# Mutating a minibinder against a DUF4440 domain-containing protein

The target is a DUF4440 domain-containing protein from Burkholderiaceae.

Target sequence: MNEQLVRDHLLTRYDAWMKAIAEKDIDAIASIYANDAVYMPPGQPRHTGKEAILAVWRTYFTRPDFKALYTPVISISTGLDIAYDVGSYVISLTRDDAPVEIRGKYVVIWKKEQGDWFVAVDIDNTDHPL

Starting binder: GRTLTVESDNAEARIDDDGTVYIHILDDDIDVRVKRYSEYGVQFAWISGNNPDYRVDVDIDDERGIITIIVTTPNGEIIRVRVKD

Predicted structure:
């Protein structure tokens, strides 16, 4: 296995994640996170474990649709068992009678477990106050 | 059919059957992939290599059916790729 093969595989994992979000498919979301994953969104305590993270995603799926653009920047460990994505996002939504754009950045850490790759850490924060 | 216009001599682009746009930046030998997972929802822009100084923005004009992908290179060059249905 080499770095490019891992990178290509992680892109398929991101494809599955993005499809799950677009389709509001909670079971597909569950397949992305490790059982012991940690999610740290802005303005909230950390959420530990897959069950807690899924509860947050269920809440997200009750909200009005929004536009989001994610731009990953992926680095892979020399041991080919950890990858980290230090990426950026732009979220577009309507608040009251005006468009709102929220820019931010994130770190997603992937770990290899039992022949596949799962998100271990998912943290983001906005470029400006919430 | 879809029409793709590249507003730069420094890039070539193509679009796949699933709507994924591939942009090749010639001078830097950099690939950018932009995929849309819903009409107005989630989009994912991948840039080949570890190039955090590249920026991708996407502008969607629903009334005209035009999507503009805007790539900003580290040297400040702006590359626009327009997709029209």
């Amino acid at each position: 296995m080499n770095e490019q093969l891992v990178r290509d595989h992680l892109l398929t994992r991101y494809d599955a994640w993005m499809k799950a979000i677009a389709e509001k498919d909670i079971d597909a979301i569950a397949s992305i996170y490790a059982n012991d994953a940690v999610y740290m969104p802005p303005g909230q305590p950390r959420h530990t474990g897959k069950e807690a993270i899924l509860a947050v995603w269920r809440t997200y799926f009750t909200r009005p649709d929004f536009k989001a653009l994610y731009t990953p920047v992926i680095s892979i460990s020399t041991g080919l068992d950890i990858a980290y994505d230090v990426g950026s996002y732009v979220i577009s939504l309507t608040r009251d009678d005006a468009p709102v754009e929220i820019r931010g950045k994130y770190v997603v850490i992937w770990k290899k477990e039992q022949g596949d790759w799962f998100v271990a850490v998912d943290i983001d924060n906005t470029d400006h106050p919430l | 059919g879809r029409t793709l216009t590249v507003e730069s001599d420094n890039a070539e682009a193509r679009i796949d059957d699933d709507g994924t746009v591939y942009i090749h930046i010639l001078d830097d030998d950099i690939d950018v992939r932009v995929k849309r997972y819903s009409e107005y929802g989630v989009q994912f822009a991948w840039i080949s290599g570890n190039n955090p100084d590249y920026r991708v923005d996407v502008d969607i004009d629903d009334e005209r059916g035009i999507i503009t992908i805007i790539v900003t290179t580290p040297n400040g060059e702006i590359i626009r790729v327009r997709v029209k249905d």

All structures here are computed rather than measured, so every effect on binding is a prediction.

## V32->I and Q43->I

Binder V32 makes no stable target contact. Q43, on strand 5, pairs its backbone with target A68 and Y70 and rests against L69. Our model estimates that the mutations boost binding, and this variant becomes the working design.

I43 keeps those contacts and I32 gains none, while binder R33 replaces K35 in a salt bridge to target D15. Isoleucine favors strands and may suit nonpolar L69 better than glutamine, though either mutation could be responsible.

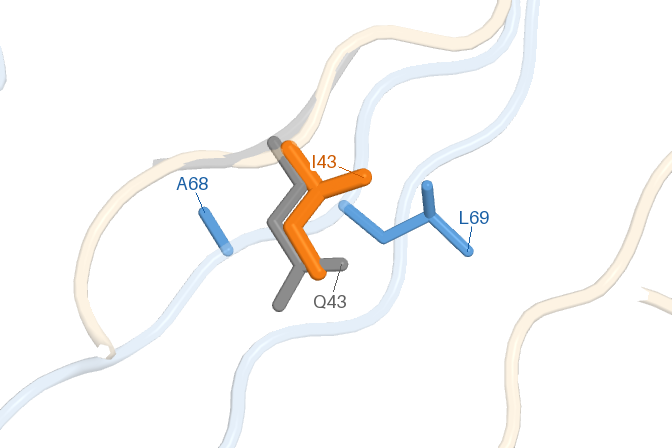
Q43->I beside target A68 and L69, with the old side chain gray, the new one orange and target residues blue. In every panel, a dashed line is a polar contact in that particular model; the text follows the consensus of the predictions, so the two can differ.

## Y37->Q and P52->A

Binder Y37 hydrogen-bonds to target D15 and lies across D15, M18 and K19; P52 grazes target V73. The predicted effect on binding is strongly unfavorable, and the working design stands.

Q37 reaches only M18, and A52 has no lasting contact. Losing the ring and hydroxyl that engage the target helix is the likeliest cost.

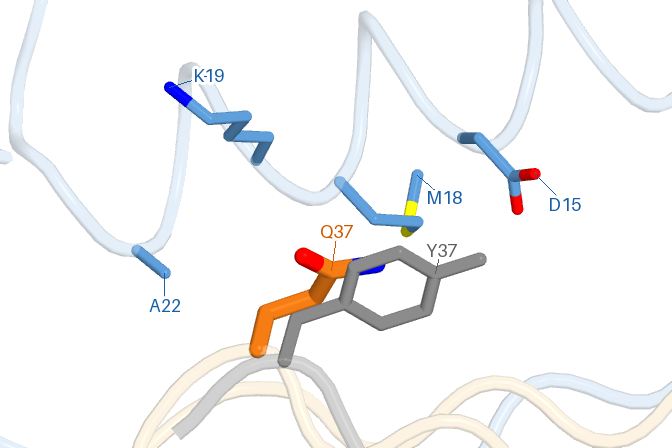
Y37->Q with target D15, M18, K19 and A22.

## I43->F and A45->F

Binder I43 sits against target L69, and both I43 and A45 form backbone hydrogen bonds to the target strand. Computed for this pair: much weaker binding. Neither is kept.

The backbone pairing survives and F45 touches target L69, Y70 and T71, but binder V42 loses target M18 and I21. The rings may be too bulky for the binder to seat against strand and helix together.

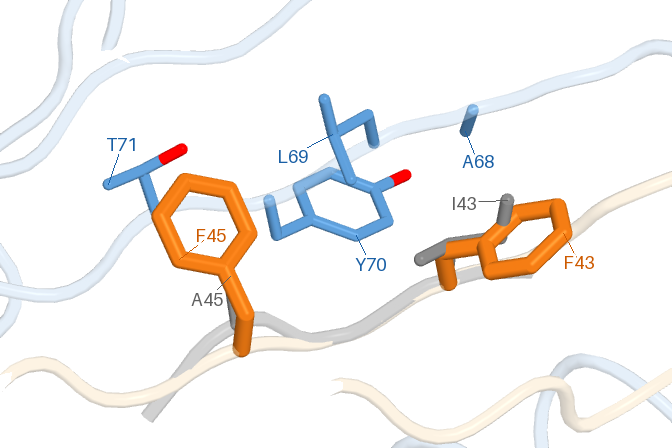
I43->F and A45->F along target A68, L69, Y70 and T71.

## F44->I and V56->Q

Binder F44 nestles among target Y14, M18, Y70 and P72, while V56 brushes target T71. Predicted binding deteriorates sharply versus the working design, which stays.

I44 retains only M18, and Q56 leans on T71. A shorter, branched side chain at 44 probably underfills this hydrophobic patch, though the polar glutamine may also hurt.

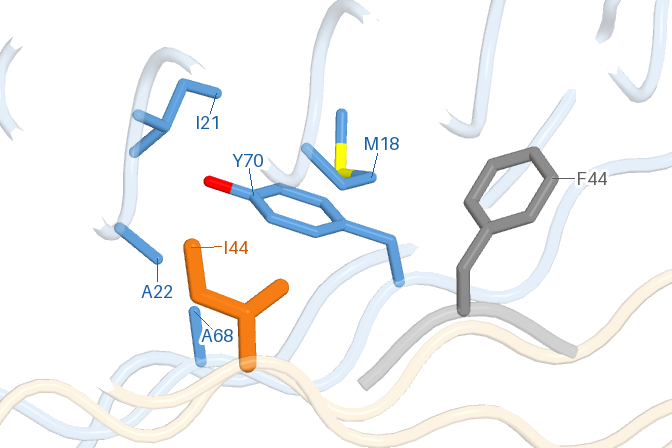
F44->I near target M18, I21, A22 and Y70, with the old binder overlaid on the new pose.

## G41->Q, V42->L and N50->D

Binder G41 shares a backbone hydrogen bond with target A68, V42 contacts target M18, I21, A22 and Y70, and N50 skims target R7, I74 and S75. Our model estimates that these mutations diminish binding, so they are dropped.

Q41 adds a hydrogen bond to target D65 and D50 remains peripheral, but L42 loses M18 and Y70, and binder W46 loses target R7 and I74. The lost packing may outweigh the new bond.

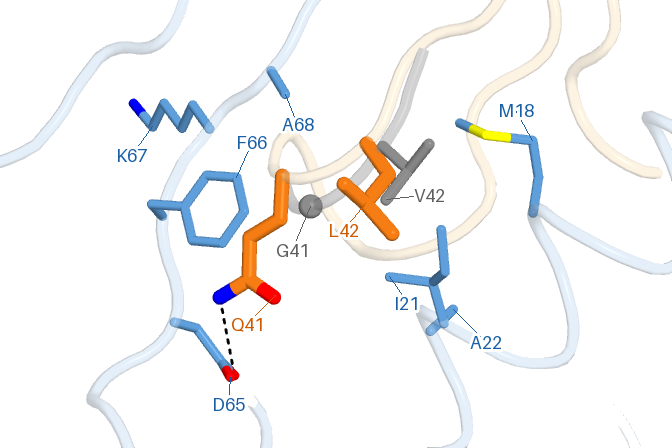
G41->Q and V42->L with target M18, I21, A22, D65 and A68.

## I43->V, N50->D and V56->T

Binder I43 lies against target L69, while N50 and V56 make only glancing contacts. Evaluated for binding, the variant gets a strongly unfavorable prediction and is set aside.

V43 keeps the same partners, D50 has no steady ones, and T56 grazes target L69 and T71. Binder K35 takes over target D15 from R33. These modest changes do not explain so large a drop.

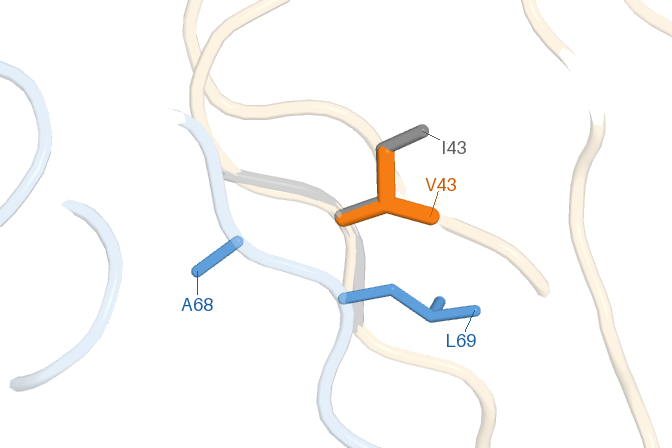
I43->V beside target A68 and L69.

## V42->L and P52->R

Binder V42 sits between the target helix and Y70; P52 just reaches target V73. Computed for these mutations: essentially unaltered binding. The working design stays.

L42 now keeps all of valine's partners, and R52 makes no stable contact. Leucine appears tolerable, suggesting that its earlier setback depended on G41->Q or N50->D.

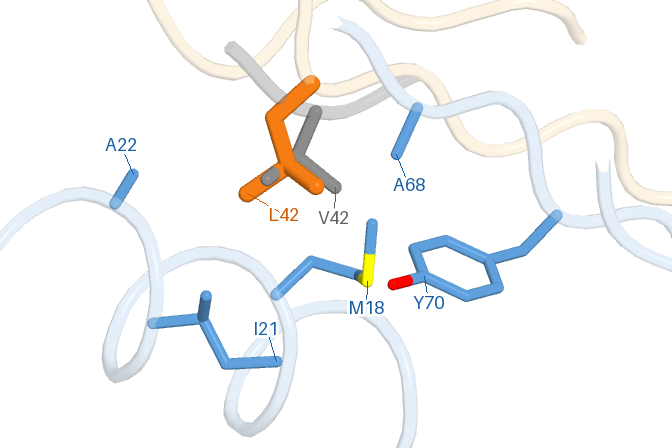
V42->L among target M18, I21, A22, A68 and Y70.

## E39->P, Y40->N and I60->V

Binder Y40 rests on target K67, while E39 and I60 have no consistent target contact. Predicted binding improves over the working design, and all three mutations are carried forward.

P39 meets target E23, and N40 packs against target A22 and hydrogen-bonds to its backbone. V60 stays out of contact. Proline may stiffen the loop and remove a negative charge near E23, while asparagine may anchor it at the helix end. Their contributions are not separated.

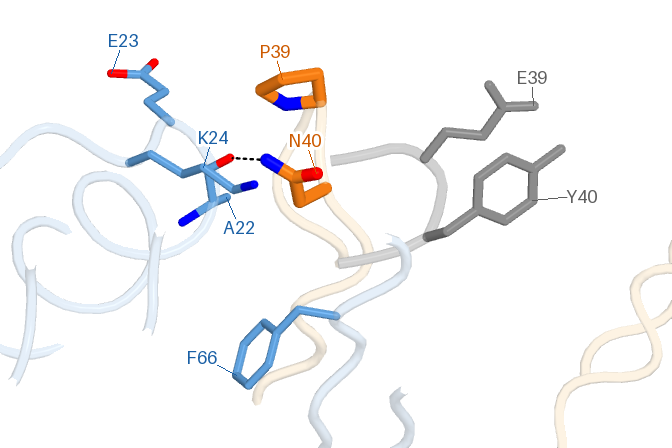
E39->P and Y40->N near target A22, E23, K24 and F66, with the old binder overlaid on the new pose.

## F44->M and W46->M

Binder F44 contacts target Y14, M18, Y70 and P72; W46 contacts target R7, L11, Y14, P72 and I74. Our model estimates that the pair boosts binding, and both join the working design.

M44 keeps Y14, M18 and P72, and M46 keeps all but R7. Binder I47 gains a backbone hydrogen bond to target P72 and packing against T71 and V73, although some polar contacts elsewhere disappear. Flexible methionines may fill the patch while letting the strands pair further.

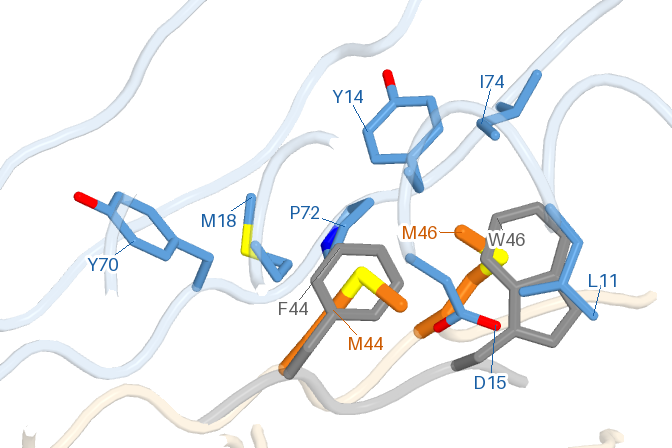
F44->M and W46->M against target L11, Y14, M18, P72 and I74.

## P39->L and I43->K

Binder P39 touches target E23; I43 touches target L69 and pairs with A68 and Y70. The computed call on binding is strongly unfavorable, and neither mutation is kept.

The binder shifts. L39 meets target A22 and E23, while K43 pairs with target F66 and A68 and lies against K67. A charged residue may suit the L69 surface poorly, disturbing the strand alignment.

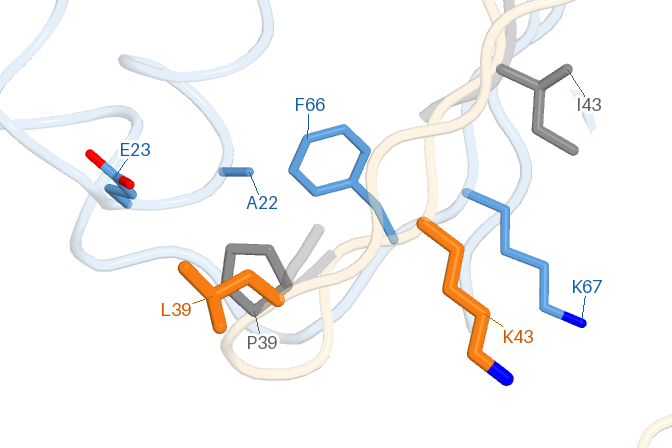
P39->L and I43->K near target A22, E23, F66 and K67, with the old binder overlaid on the new pose.

## P39->E and M44->W

Binder P39 rests on target E23, and M44 on target Y14, M18 and P72. Computed for this variant: far weaker binding. It is discarded.

E39 loses contact. W44 adds target L11, but binder M46 loses target Y14, and R33 loses target L11 and D15. Tryptophan may crowd its neighbors, and glutamate may be repelled by E23.

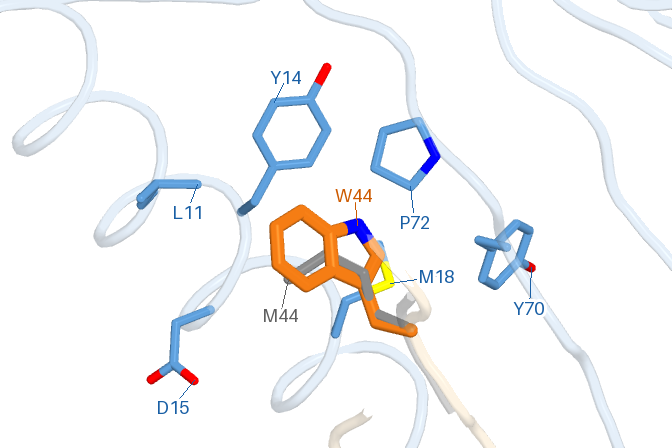
M44->W among target L11, Y14, D15, M18 and P72.

## R33->Q, V42->A and A45->R

Binder R33 touches target L11 and forms a salt bridge with D15. V42 packs between the target helix and Y70, and A45 pairs with Y70. Modelled binding deteriorates greatly versus the working design, which is retained.

The binder cannot be placed reliably, so new contacts are unknown. A lost salt bridge, reduced packing and a bulky charge at 45 are all plausible causes.

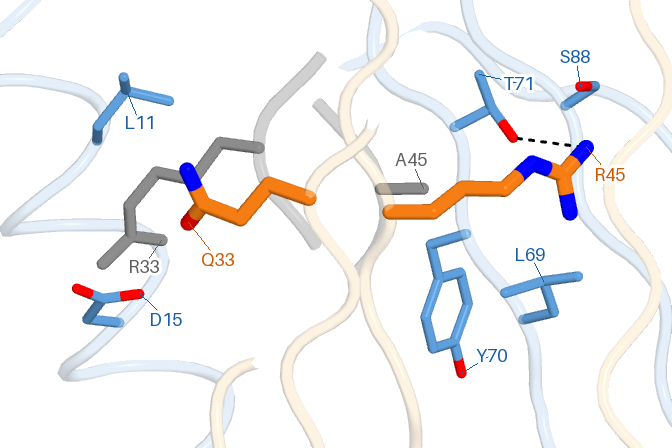
R33->Q and A45->R with target L11, D15, L69, Y70 and T71.

## Y37->R and A45->E

Binder Y37 covers target D15, M18 and K19, and A45 bonds to the backbone of target Y70. Our model estimates that the mutations greatly diminish binding, and both are dropped.

The pose is again too uncertain to read. The result fits a preference for tyrosine at 37 and a small residue at 45, without isolating either.

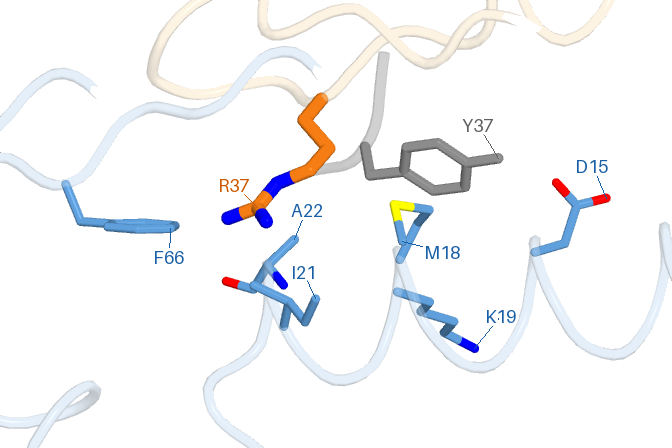
Y37->R near target D15, M18, K19 and A22, with the variant overlaid on the earlier design's pose.

## V56->I and D57->E

Binder V56 contacts target T71, and D57 forms a salt bridge with target R103. Evaluated for predicted binding, the pair is about neutral, so the working design stands.

I56 keeps T71, while E57 loses the bridge and only brushes target L69. The bridge may matter little, unless isoleucine compensates for it.

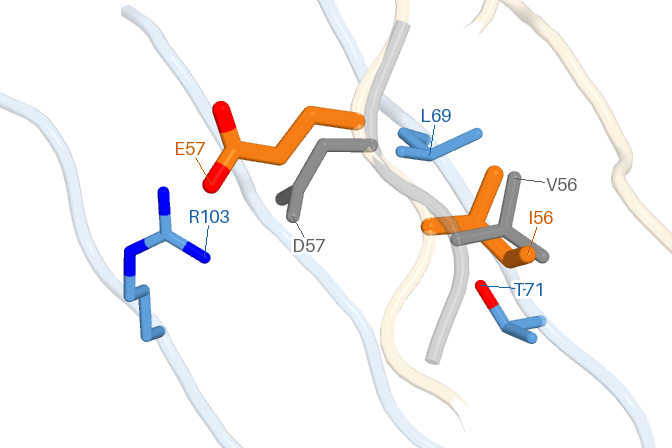
V56->I and D57->E beside target L69, T71 and R103.

## E12->T and R33->Y

Binder E12 has no stable target contact, while R33 engages target L11 and D15. Computed for these mutations: weaker binding. Neither is carried forward.

T12 remains out of contact, and Y33 keeps L11 but cannot form the salt bridge. Losing the positive partner for D15 is the likelier cause.

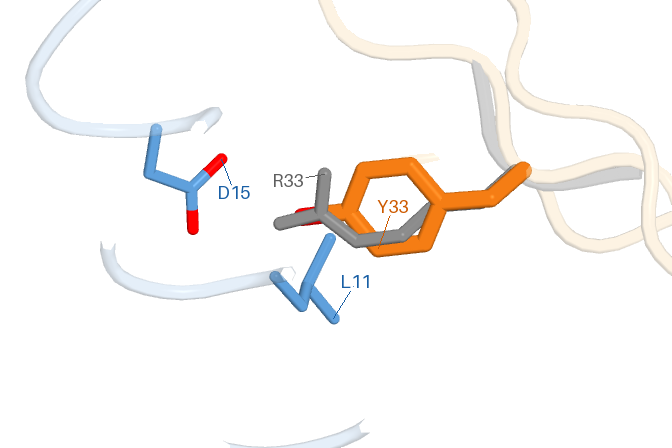
R33->Y beside target L11 and D15.

## M44->V and V56->S

Binder M44 reaches target Y14, M18 and P72, and V56 rests on target T71. Predicted binding falls far below that of the working design, which stays.

V44 contacts target M18, A22 and Y70 but misses Y14 and P72. S56 only grazes T71, and binder G41 loses its backbone bond to target A68. As with isoleucine, short reach at 44 is a likely cost, again confounded by a polar residue at 56.

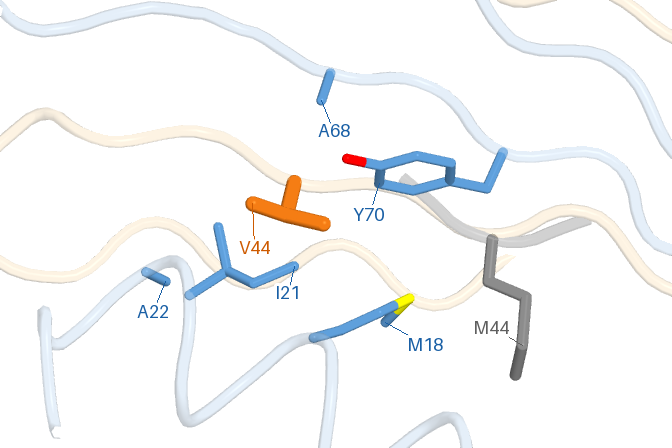
M44->V near target M18, A22, A68 and Y70, with the old binder overlaid on the new pose.

## V42->R and I47->V

Binder V42 contacts target M18, I21, A22 and Y70; I47 lies on target T71 and V73 and pairs with P72. Our model estimates that the mutations leave binding about unchanged, and they are not adopted.

R42 forms a salt bridge with target D65 and hydrogen bonds to Y70 and the F66 backbone, while V47 merely skims P72. The new polar contacts may offset the lost packing and pairing.

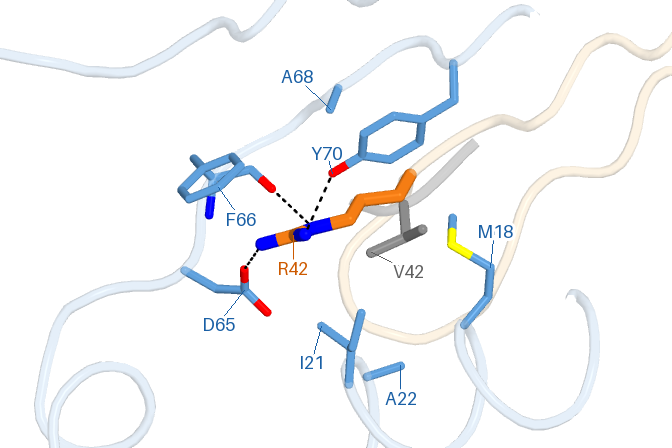
V42->R with target M18, I21, A22, D65, F66 and Y70.

## The final design

The best design is the variant that adds F44->M and W46->M to V32->I, Q43->I, E39->P, Y40->N and I60->V. It is predicted to bind far better than the start, with a confidently modelled interface.

Final binder: GRTLTVESDNAEARIDDDGTVYIHILDDDIDIRVKRYSPNGVIMAMISGNNPDYRVDVDVDDERGIITIIVTTPNGEIIRVRVKD

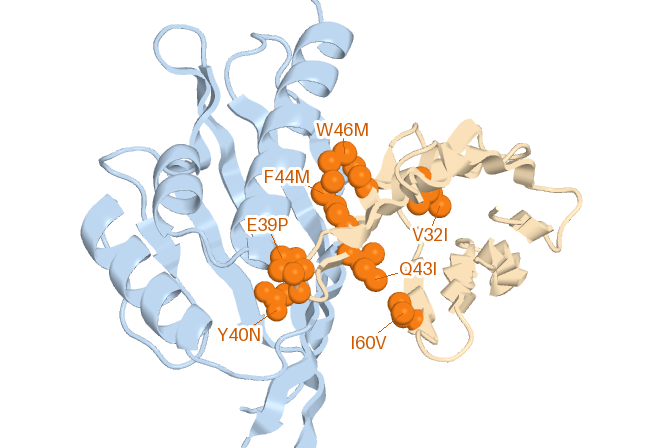
The final complex, with the target pale blue, the binder pale orange and side chains that differ from the start as orange spheres.

## What this target wants from a binder

The predictions favor a binder strand that pairs with target A68, Y70 and P72, here through the backbones of G41, I43, A45 and I47. Since mutations come in groups, the side-chain preferences are inferences. Along this strand, they point to isoleucine at 43, small alanine at 45, and long, flexible hydrophobic residues at 44 and 46 to cover target L11, Y14, M18, P72 and I74. Position 42 is more permissive, with valine, leucine and arginine appearing in comparable designs.

Against the target helix, the predictions favor arginine at binder position 33 and tyrosine at 37, both engaging target D15, with proline and asparagine at 39 and 40. Binder position 56 does best as a nonpolar residue beside target T71, while the salt bridge to target R103 seems dispensable.

The binder changes to avoid are those that accompany weaker predicted binding: short branched residues or tryptophan at 44, bulk or charge at 45, phenylalanine, valine or lysine at 43, aspartate at 50, polar residues at 56, and the loss of R33, Y37 or P39.